# Minibinder Mutations against an IclR Effector-Binding Domain

The target is an IclR-ED domain-containing protein from Gammaproteobacteria; IclR-family proteins are bacterial transcription regulators.

Target sequence: MVGSSFLQSRNLLAIVHPILRQLMEDSGETVNLAVLDQSDHQAIIIDQVQCTQLMRMSAPIGGKLPMHASGAGKAFLAQLSEEQVTSLLHRKGLHAYTHATLVSPLHLKEDLAQTRKRGYSFDDEEHALGLRCVAACIYDEHREPFAAISISGPISRMTDDRVTELGALVIKAAKEVTLAYGGVK

Starting minibinder, the first template: MKKLTREMKEELEKEFGIERAVEHIKNTGTIELEDPEDVNLPDDPDNLQLFVIRLNDDGELVAEPKNQ

The site poses a mixed chemical problem. The target's strand from Leu54 to Ser58 offers backbone for pairing, but its side chains alternate in character: greasy Met55 and Met57 sit close to positively charged Arg56. Around them lie more greasy residues (Leu129, Leu131, Pro154), a negative charge at Glu125 and a positive one at Arg157. A binder has to cover the grease without leaving the charges unanswered.

The starting design pairs its own strand 1 (Thr30, Glu32, Glu34) with that target strand, and sets helix 1, the loop after it and helix 2 against the neighboring surface. Structures and binding effects alike are computed, taken from a structure prediction model's assessment of the interface, and nothing here has been measured.

## 1. R20Y

This mutation replaces a positive side chain in the binder's helix 2 with an aromatic one. It is expected to hurt, and the template stays. Arg20 forms a salt bridge with target Glu125 and lies against Leu129 and Gly130; Tyr20 has no reliable placement in the model. Tyrosine carries no charge to answer Glu125, which probably accounts for some of the loss.

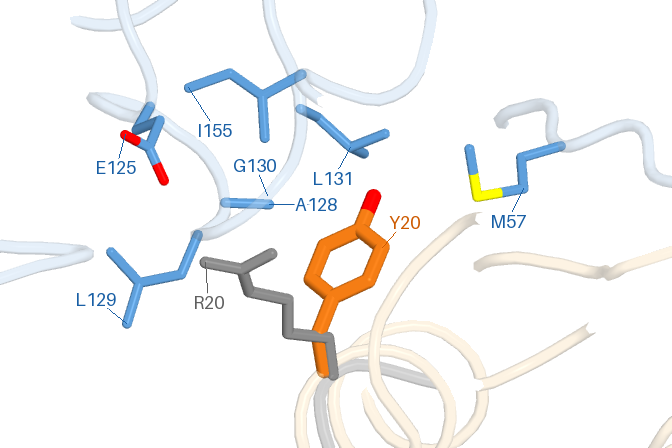
R20Y in close-up, with the old side chain gray, the new one orange, and target residues including Glu125, Leu129 and Gly130 blue. In every panel, a dashed line is a polar contact in that particular model; the text goes by what most predictions agree on, which may be fewer bonds.

## 2. E32N

Here the middle of the binder's strand 1 trades a charged side chain for a smaller, neutral amide. The mutation is computed to be unfavorable, so the template is kept. Glu32 pairs backbone to backbone with target Arg56 and also rests against its side chain. The model gives Asn32 no dependable position. Losing a negative charge beside an arginine may contribute.

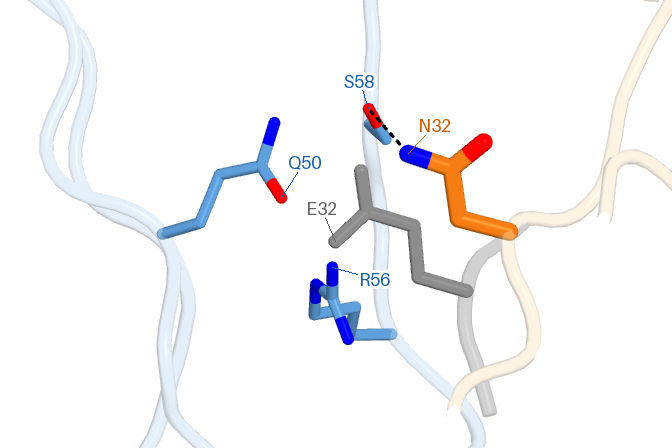
E32N beside target residues Gln50, Arg56 and Ser58.

## 3. E11K and R20E

This mutant reverses two charges, one in helix 1 and one in helix 2. Together the changes are expected to hurt, and the template does not move. Glu11 touches target Leu54, while Arg20 holds the salt bridge to Glu125; neither replacement is placed with confidence. Glu20 would put like charge near Glu125, a plausible problem, but the two effects cannot be separated.

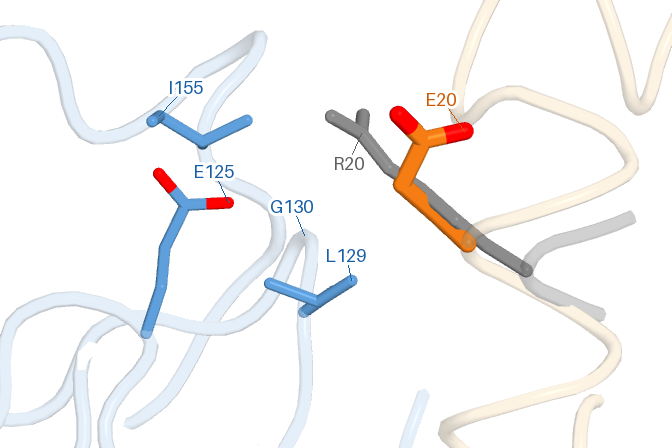
R20E near target residues Glu125, Leu129, Gly130 and Ile155.

## 4. L33K and L50M

One mutation puts a charge into strand 1; the other exchanges greasy side chains in a loop. The pair is computed to be unfavorable and is dropped. Leu33 covers target Met55 and Leu50 leans on Arg56, but the model is sure of neither new side chain. Lysine is a poor match for greasy Met55, so it is the likelier culprit, though no mutant tests it alone.

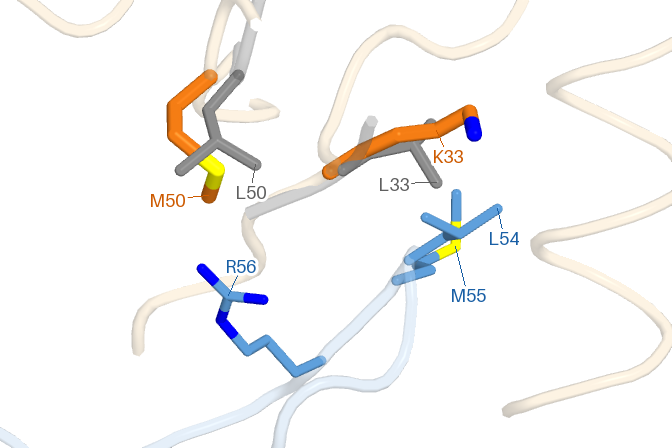
L33K and L50M around target residues Leu54, Met55 and Arg56.

## 5. N27M

This mutation swaps a polar side chain in helix 2 for a long greasy one. It is expected to hurt, leaving the template unchanged. Asn27 has no steady contact with the target, and Met27 gains none that can be trusted. The contacts therefore do not explain the result.

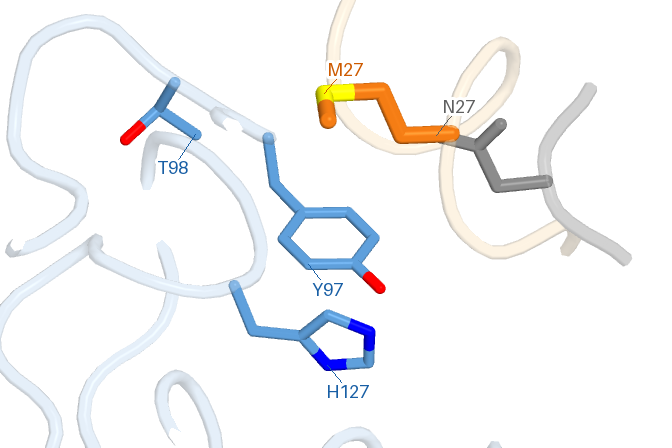
N27M with the nearby target residues Tyr97, Thr98 and His127.

## 6. F16M

In the loop between helices 1 and 2, a flexible greasy side chain replaces a rigid aromatic one. The mutation is computed to be favorable, and the mutant becomes the template. Phe16 covers target Met55, Met57, Gly130 and Leu131; Met16 keeps all but Leu131. Elsewhere, Glu15 gains a backbone pairing with Ser156, Arg20 reaches Ile155 and Glu23 meets Leu129. Methionine's flexibility may let the surroundings settle better.

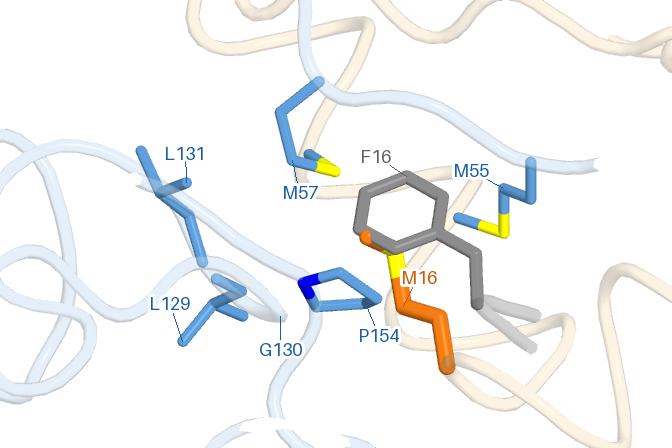
F16M among target residues Met55, Met57, Gly130 and Leu131.

## 7. E23F

An acidic residue of helix 2 becomes a large aromatic one. This is expected to hurt badly, and the template stands. Glu23 rests against target Leu129, whereas Phe23 has no trustworthy pose. A greasy ring might seem suited to a leucine, so the contacts alone do not account for so large a loss.

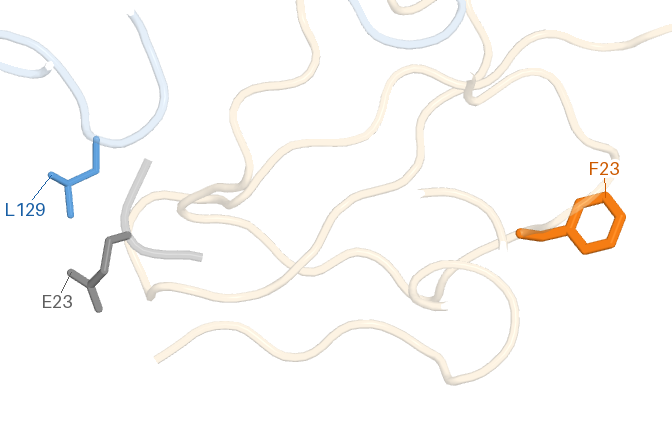
E23F beside target residue Leu129.

## 8. M16N

The loop position occupied by Met16 now receives a short, polar amide. The mutation is computed to be strongly unfavorable, and Met16 remains in the template. Met16 covers target Met55, Met57 and Gly130, and the model cannot place Asn16 reliably. A small polar side chain is likely a poor substitute between two methionines, where both Phe and Met could make greasy contact.

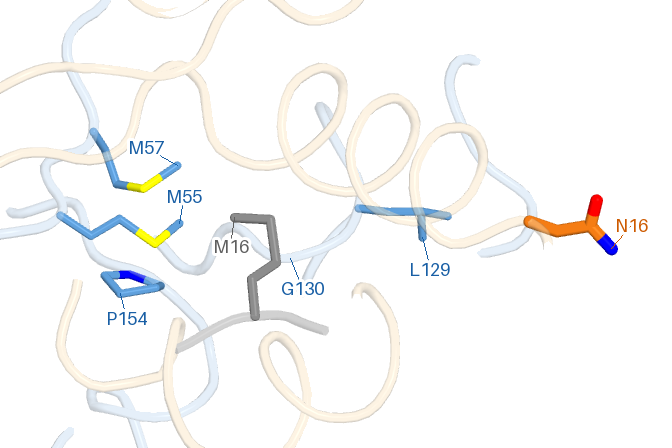
M16N near target residues Met55, Met57 and Gly130.

## 9. E11R and E32M

This mutant reverses a charge in helix 1 and removes one from strand 1. The combination is expected to hurt and is not carried forward. In this template Glu32 hydrogen-bonds to target Gln50 and Ser58 besides pairing with Arg56, while Glu11 touches Leu54. Neither new side chain is confidently placed. Methionine cannot replace those side-chain hydrogen bonds, but the share owed to Arg11 is unknown.

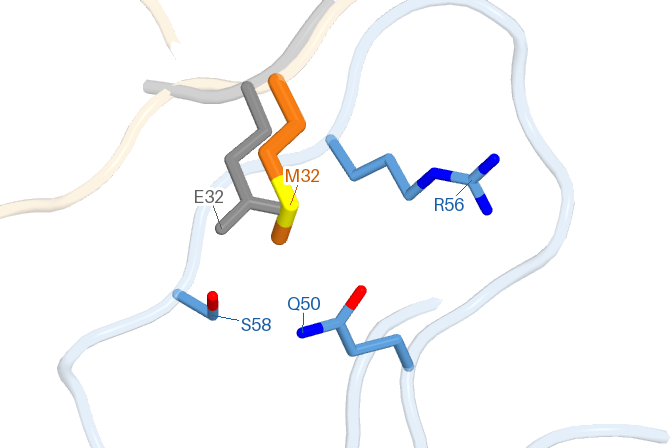
E32M beside target residues Gln50, Arg56 and Ser58.

## 10. E15Q

In helix 1, this mutation removes a charge while nearly preserving size. It is computed to be neutral, and the template is retained. Glu15 has a salt bridge with target Arg157; Gln15 replaces it with a hydrogen bond to the same residue. The contacts with Met55, Pro154 and Ser156 all persist. A polar side chain appears to serve here with or without charge.

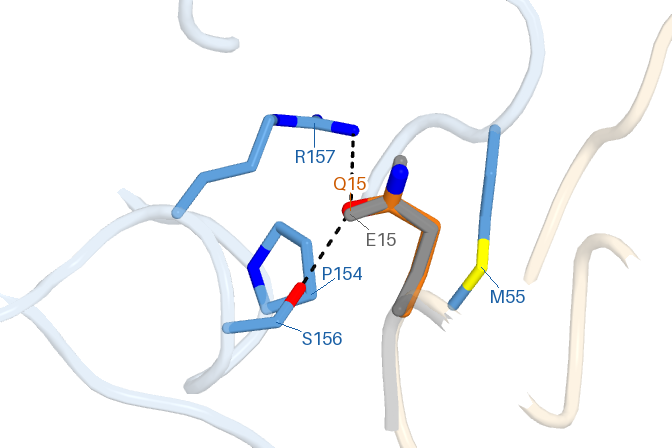
E15Q among target residues Met55, Pro154, Ser156 and Arg157.

## 11. H24W

Helix 2 exchanges a modest ring for the largest aromatic side chain. The mutation is expected to help, and this mutant is the new template. His24 touches target Ala128 and hydrogen-bonds to the backbone of Leu129. Trp24 gives up that bond but spreads over Met57, Ser58, Ala59, Ala128 and Leu131. The broader greasy contact probably outweighs the lost bond, along with some lost contacts at Glu15 and Met16.

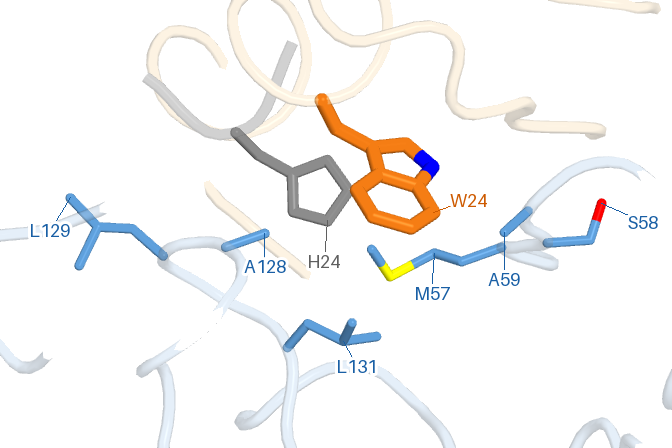
H24W among target residues Met57, Ser58, Ala59, Ala128 and Leu131.

## 12. E15N and E34I

This mutant drops two negative charges, one in helix 1 and one in strand 1. Together the mutations are computed to be favorable, and both enter the template. Asn15 keeps its side-chain hydrogen bond to target Ser156, adds one to Arg157 in place of the salt bridge, and touches Pro154. Ile34 preserves the backbone pairing and contact with Leu54 but loses a salt bridge with Arg56, which Glu32 now supplies. Isoleucine suits greasy Leu54, yet the gain cannot be assigned to either mutation.

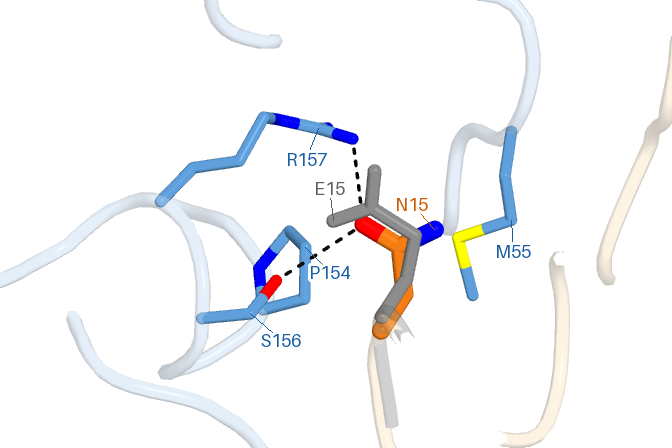
E15N near target residues Met55, Pro154, Ser156 and Arg157.

## 13. R20Y

The exchange of arginine for tyrosine in helix 2 returns, now in a changed template. This time it is expected to make little difference, and Arg20 stays. In this template Arg20 only touches target Leu129, with no salt bridge to Glu125, and Tyr20 makes the same contact. With no charge pairing left to lose, the swap plausibly costs less than it did in the starting design.

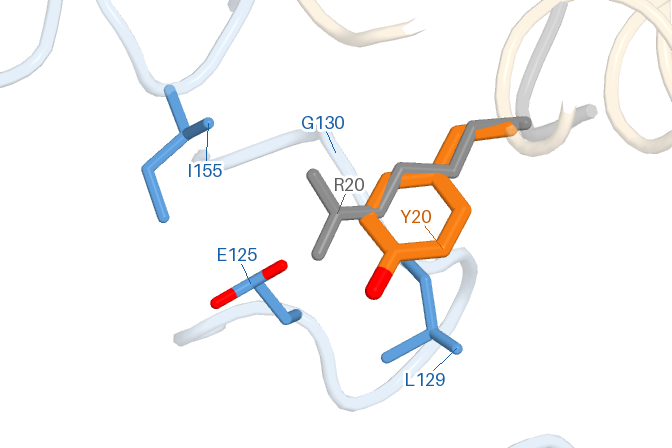
R20Y near target residues Glu125, Leu129, Gly130 and Ile155.

## 14. E32L

Strand 1 gives up a charge for a greasy side chain. The computed effect is close to nil, so Glu32 is kept. Leu32 retains the backbone pairing with target Arg56 and still rests on it, but the salt bridge goes, as does the side-chain hydrogen bond from Thr30 to Ser58. That charge pair seems to add little here.

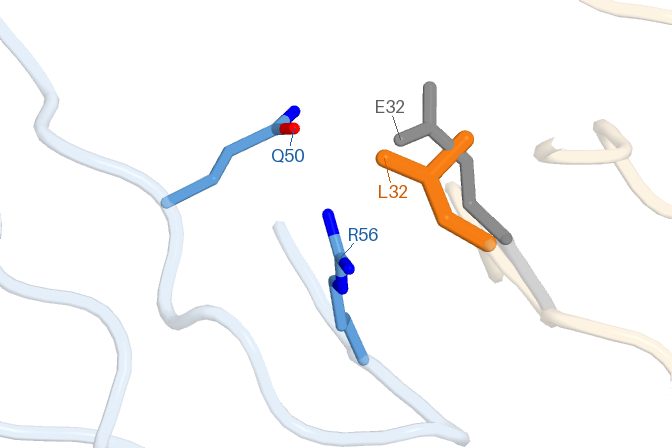
E32L beside target residues Gln50 and Arg56.

## 15. W24F

In helix 2, one aromatic side chain replaces a larger one. The change is expected to be neutral, and Trp24 remains in the template. Phe24 holds on to target Met57 and Ala128 but loses Ser58 and Leu131, while binder Thr28 newly touches Ala128. An aromatic ring of either size appears to suit this patch.

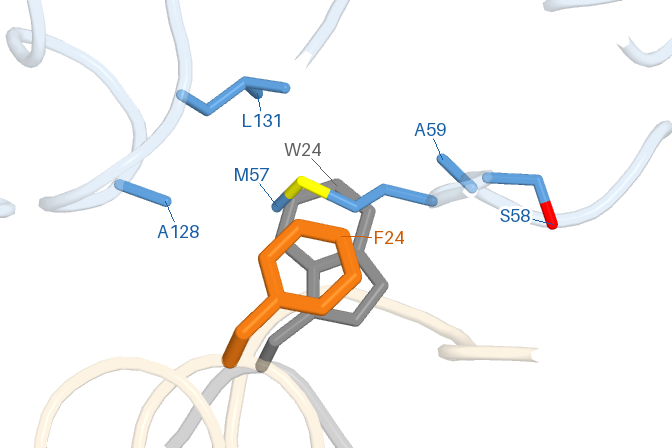
W24F among target residues Met57, Ser58, Ala128 and Leu131.

## 16. E32N

Asparagine comes back to the middle of strand 1, in a template altered at other positions. The mutation is now expected to help, and Asn32 joins the template. Glu32's salt bridge with target Arg56 disappears, but the backbone pairing and side-chain contact with Arg56 remain, and Asn32 hydrogen-bonds to Gln50. That added polar contact may be the advantage over both Glu and Leu; why it emerges only in this template is unclear.

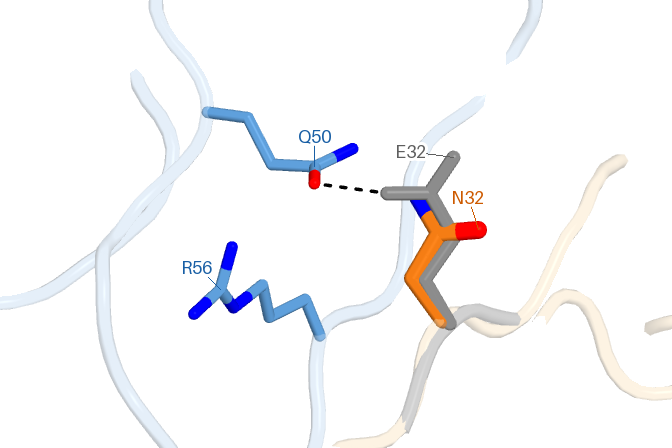
E32N beside target residues Gln50 and Arg56.

## 17. T30I

At the start of the strand pairing, a small polar side chain becomes a greasy, branched one. The mutation is computed to be neutral, and Thr30 stays. Both residues pair through their backbones with target Ser58. Thr30 adds a side-chain hydrogen bond to Ser58, while Ile30 touches Pro60 instead. One polar contact seems to be traded for one greasy contact.

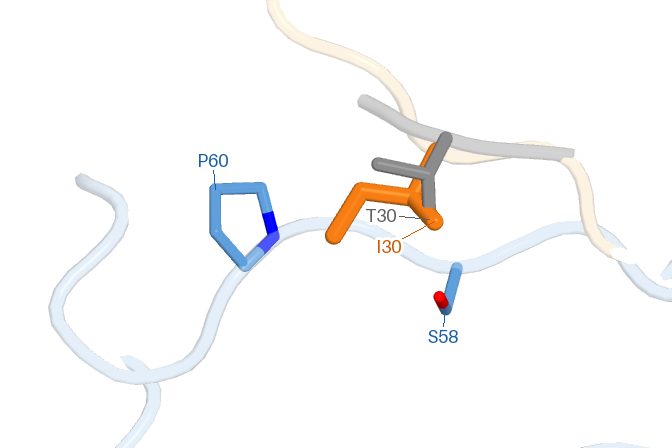
T30I near target residues Ser58 and Pro60.

## 18. R20Y and E23A

This double mutant removes two charged side chains from helix 2. It is expected to hurt severely, and the template is unchanged. Arg20 touches target Leu129, Glu23 has no steady target contact, and neither replacement is modelled with confidence. Since R20Y alone is neutral in a closely related template, suspicion falls on E23A or on the combination, but the contacts do not settle it.

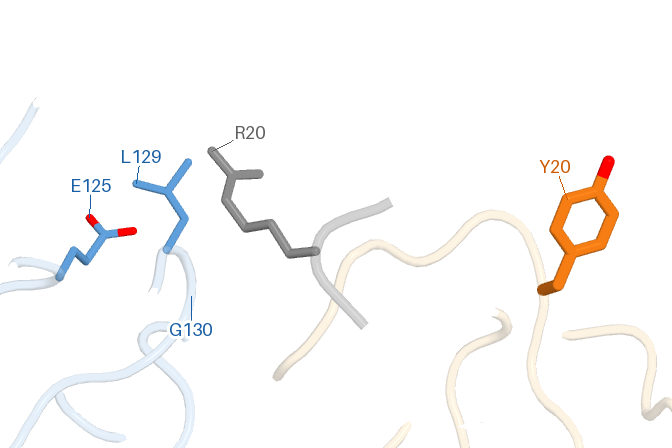
R20Y beside target residues Glu125, Leu129 and Gly130.

## The final design

The best design is the template from the second E32N mutant. It carries E15N, F16M, H24W, E32N and E34I, and is predicted to bind far better than the starting design.

Final sequence: MKKLTREMKEELEKNMGIERAVEWIKNTGTINLIDPEDVNLPDDPDNLQLFVIRLNDDGELVAEPKNQ

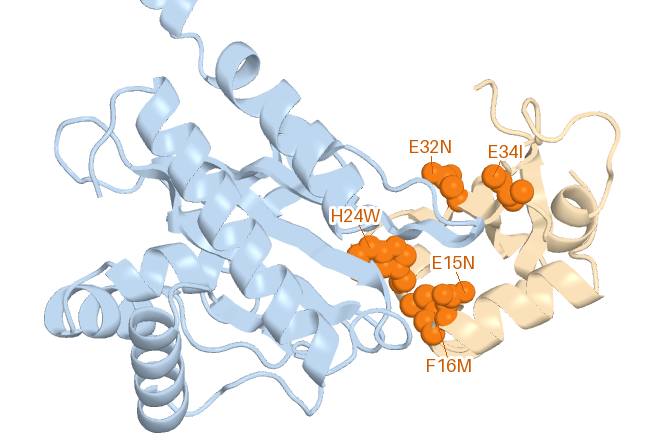
The whole final complex, with the target pale blue, the binder pale orange, and the side chains that differ from the start shown as orange spheres.

## What this target wants from a binder

The predictions favor a binder strand paired with target residues Leu54 to Ser58, through positions 30, 32 and 34. Position 30 accepts Thr or Ile. Position 32 does best with Asn in the final setting, though the same residue is unfavorable in the starting design. Ile34 fits beside Leu54, but its benefit was never separated from that of Asn15.

Position 16 needs a greasy side chain over Met55 and Met57; Met is preferred to Phe, and Asn should be avoided. Position 24 wants an aromatic ring, Trp or Phe, against Met57 and Ala128. Position 15 calls for a polar side chain that can reach Ser156 and Arg157, and a charge is not essential.

Position 20 depends on context: Arg is the safer choice, and Tyr is tolerated only once the salt bridge to Glu125 is absent. Glu23 is best left alone, even though its contacts do not show why. Greasy Leu33 over Met55 also looks worth keeping, as does Glu11 near Leu54, but both were tested only alongside other mutations, so that advice is tentative.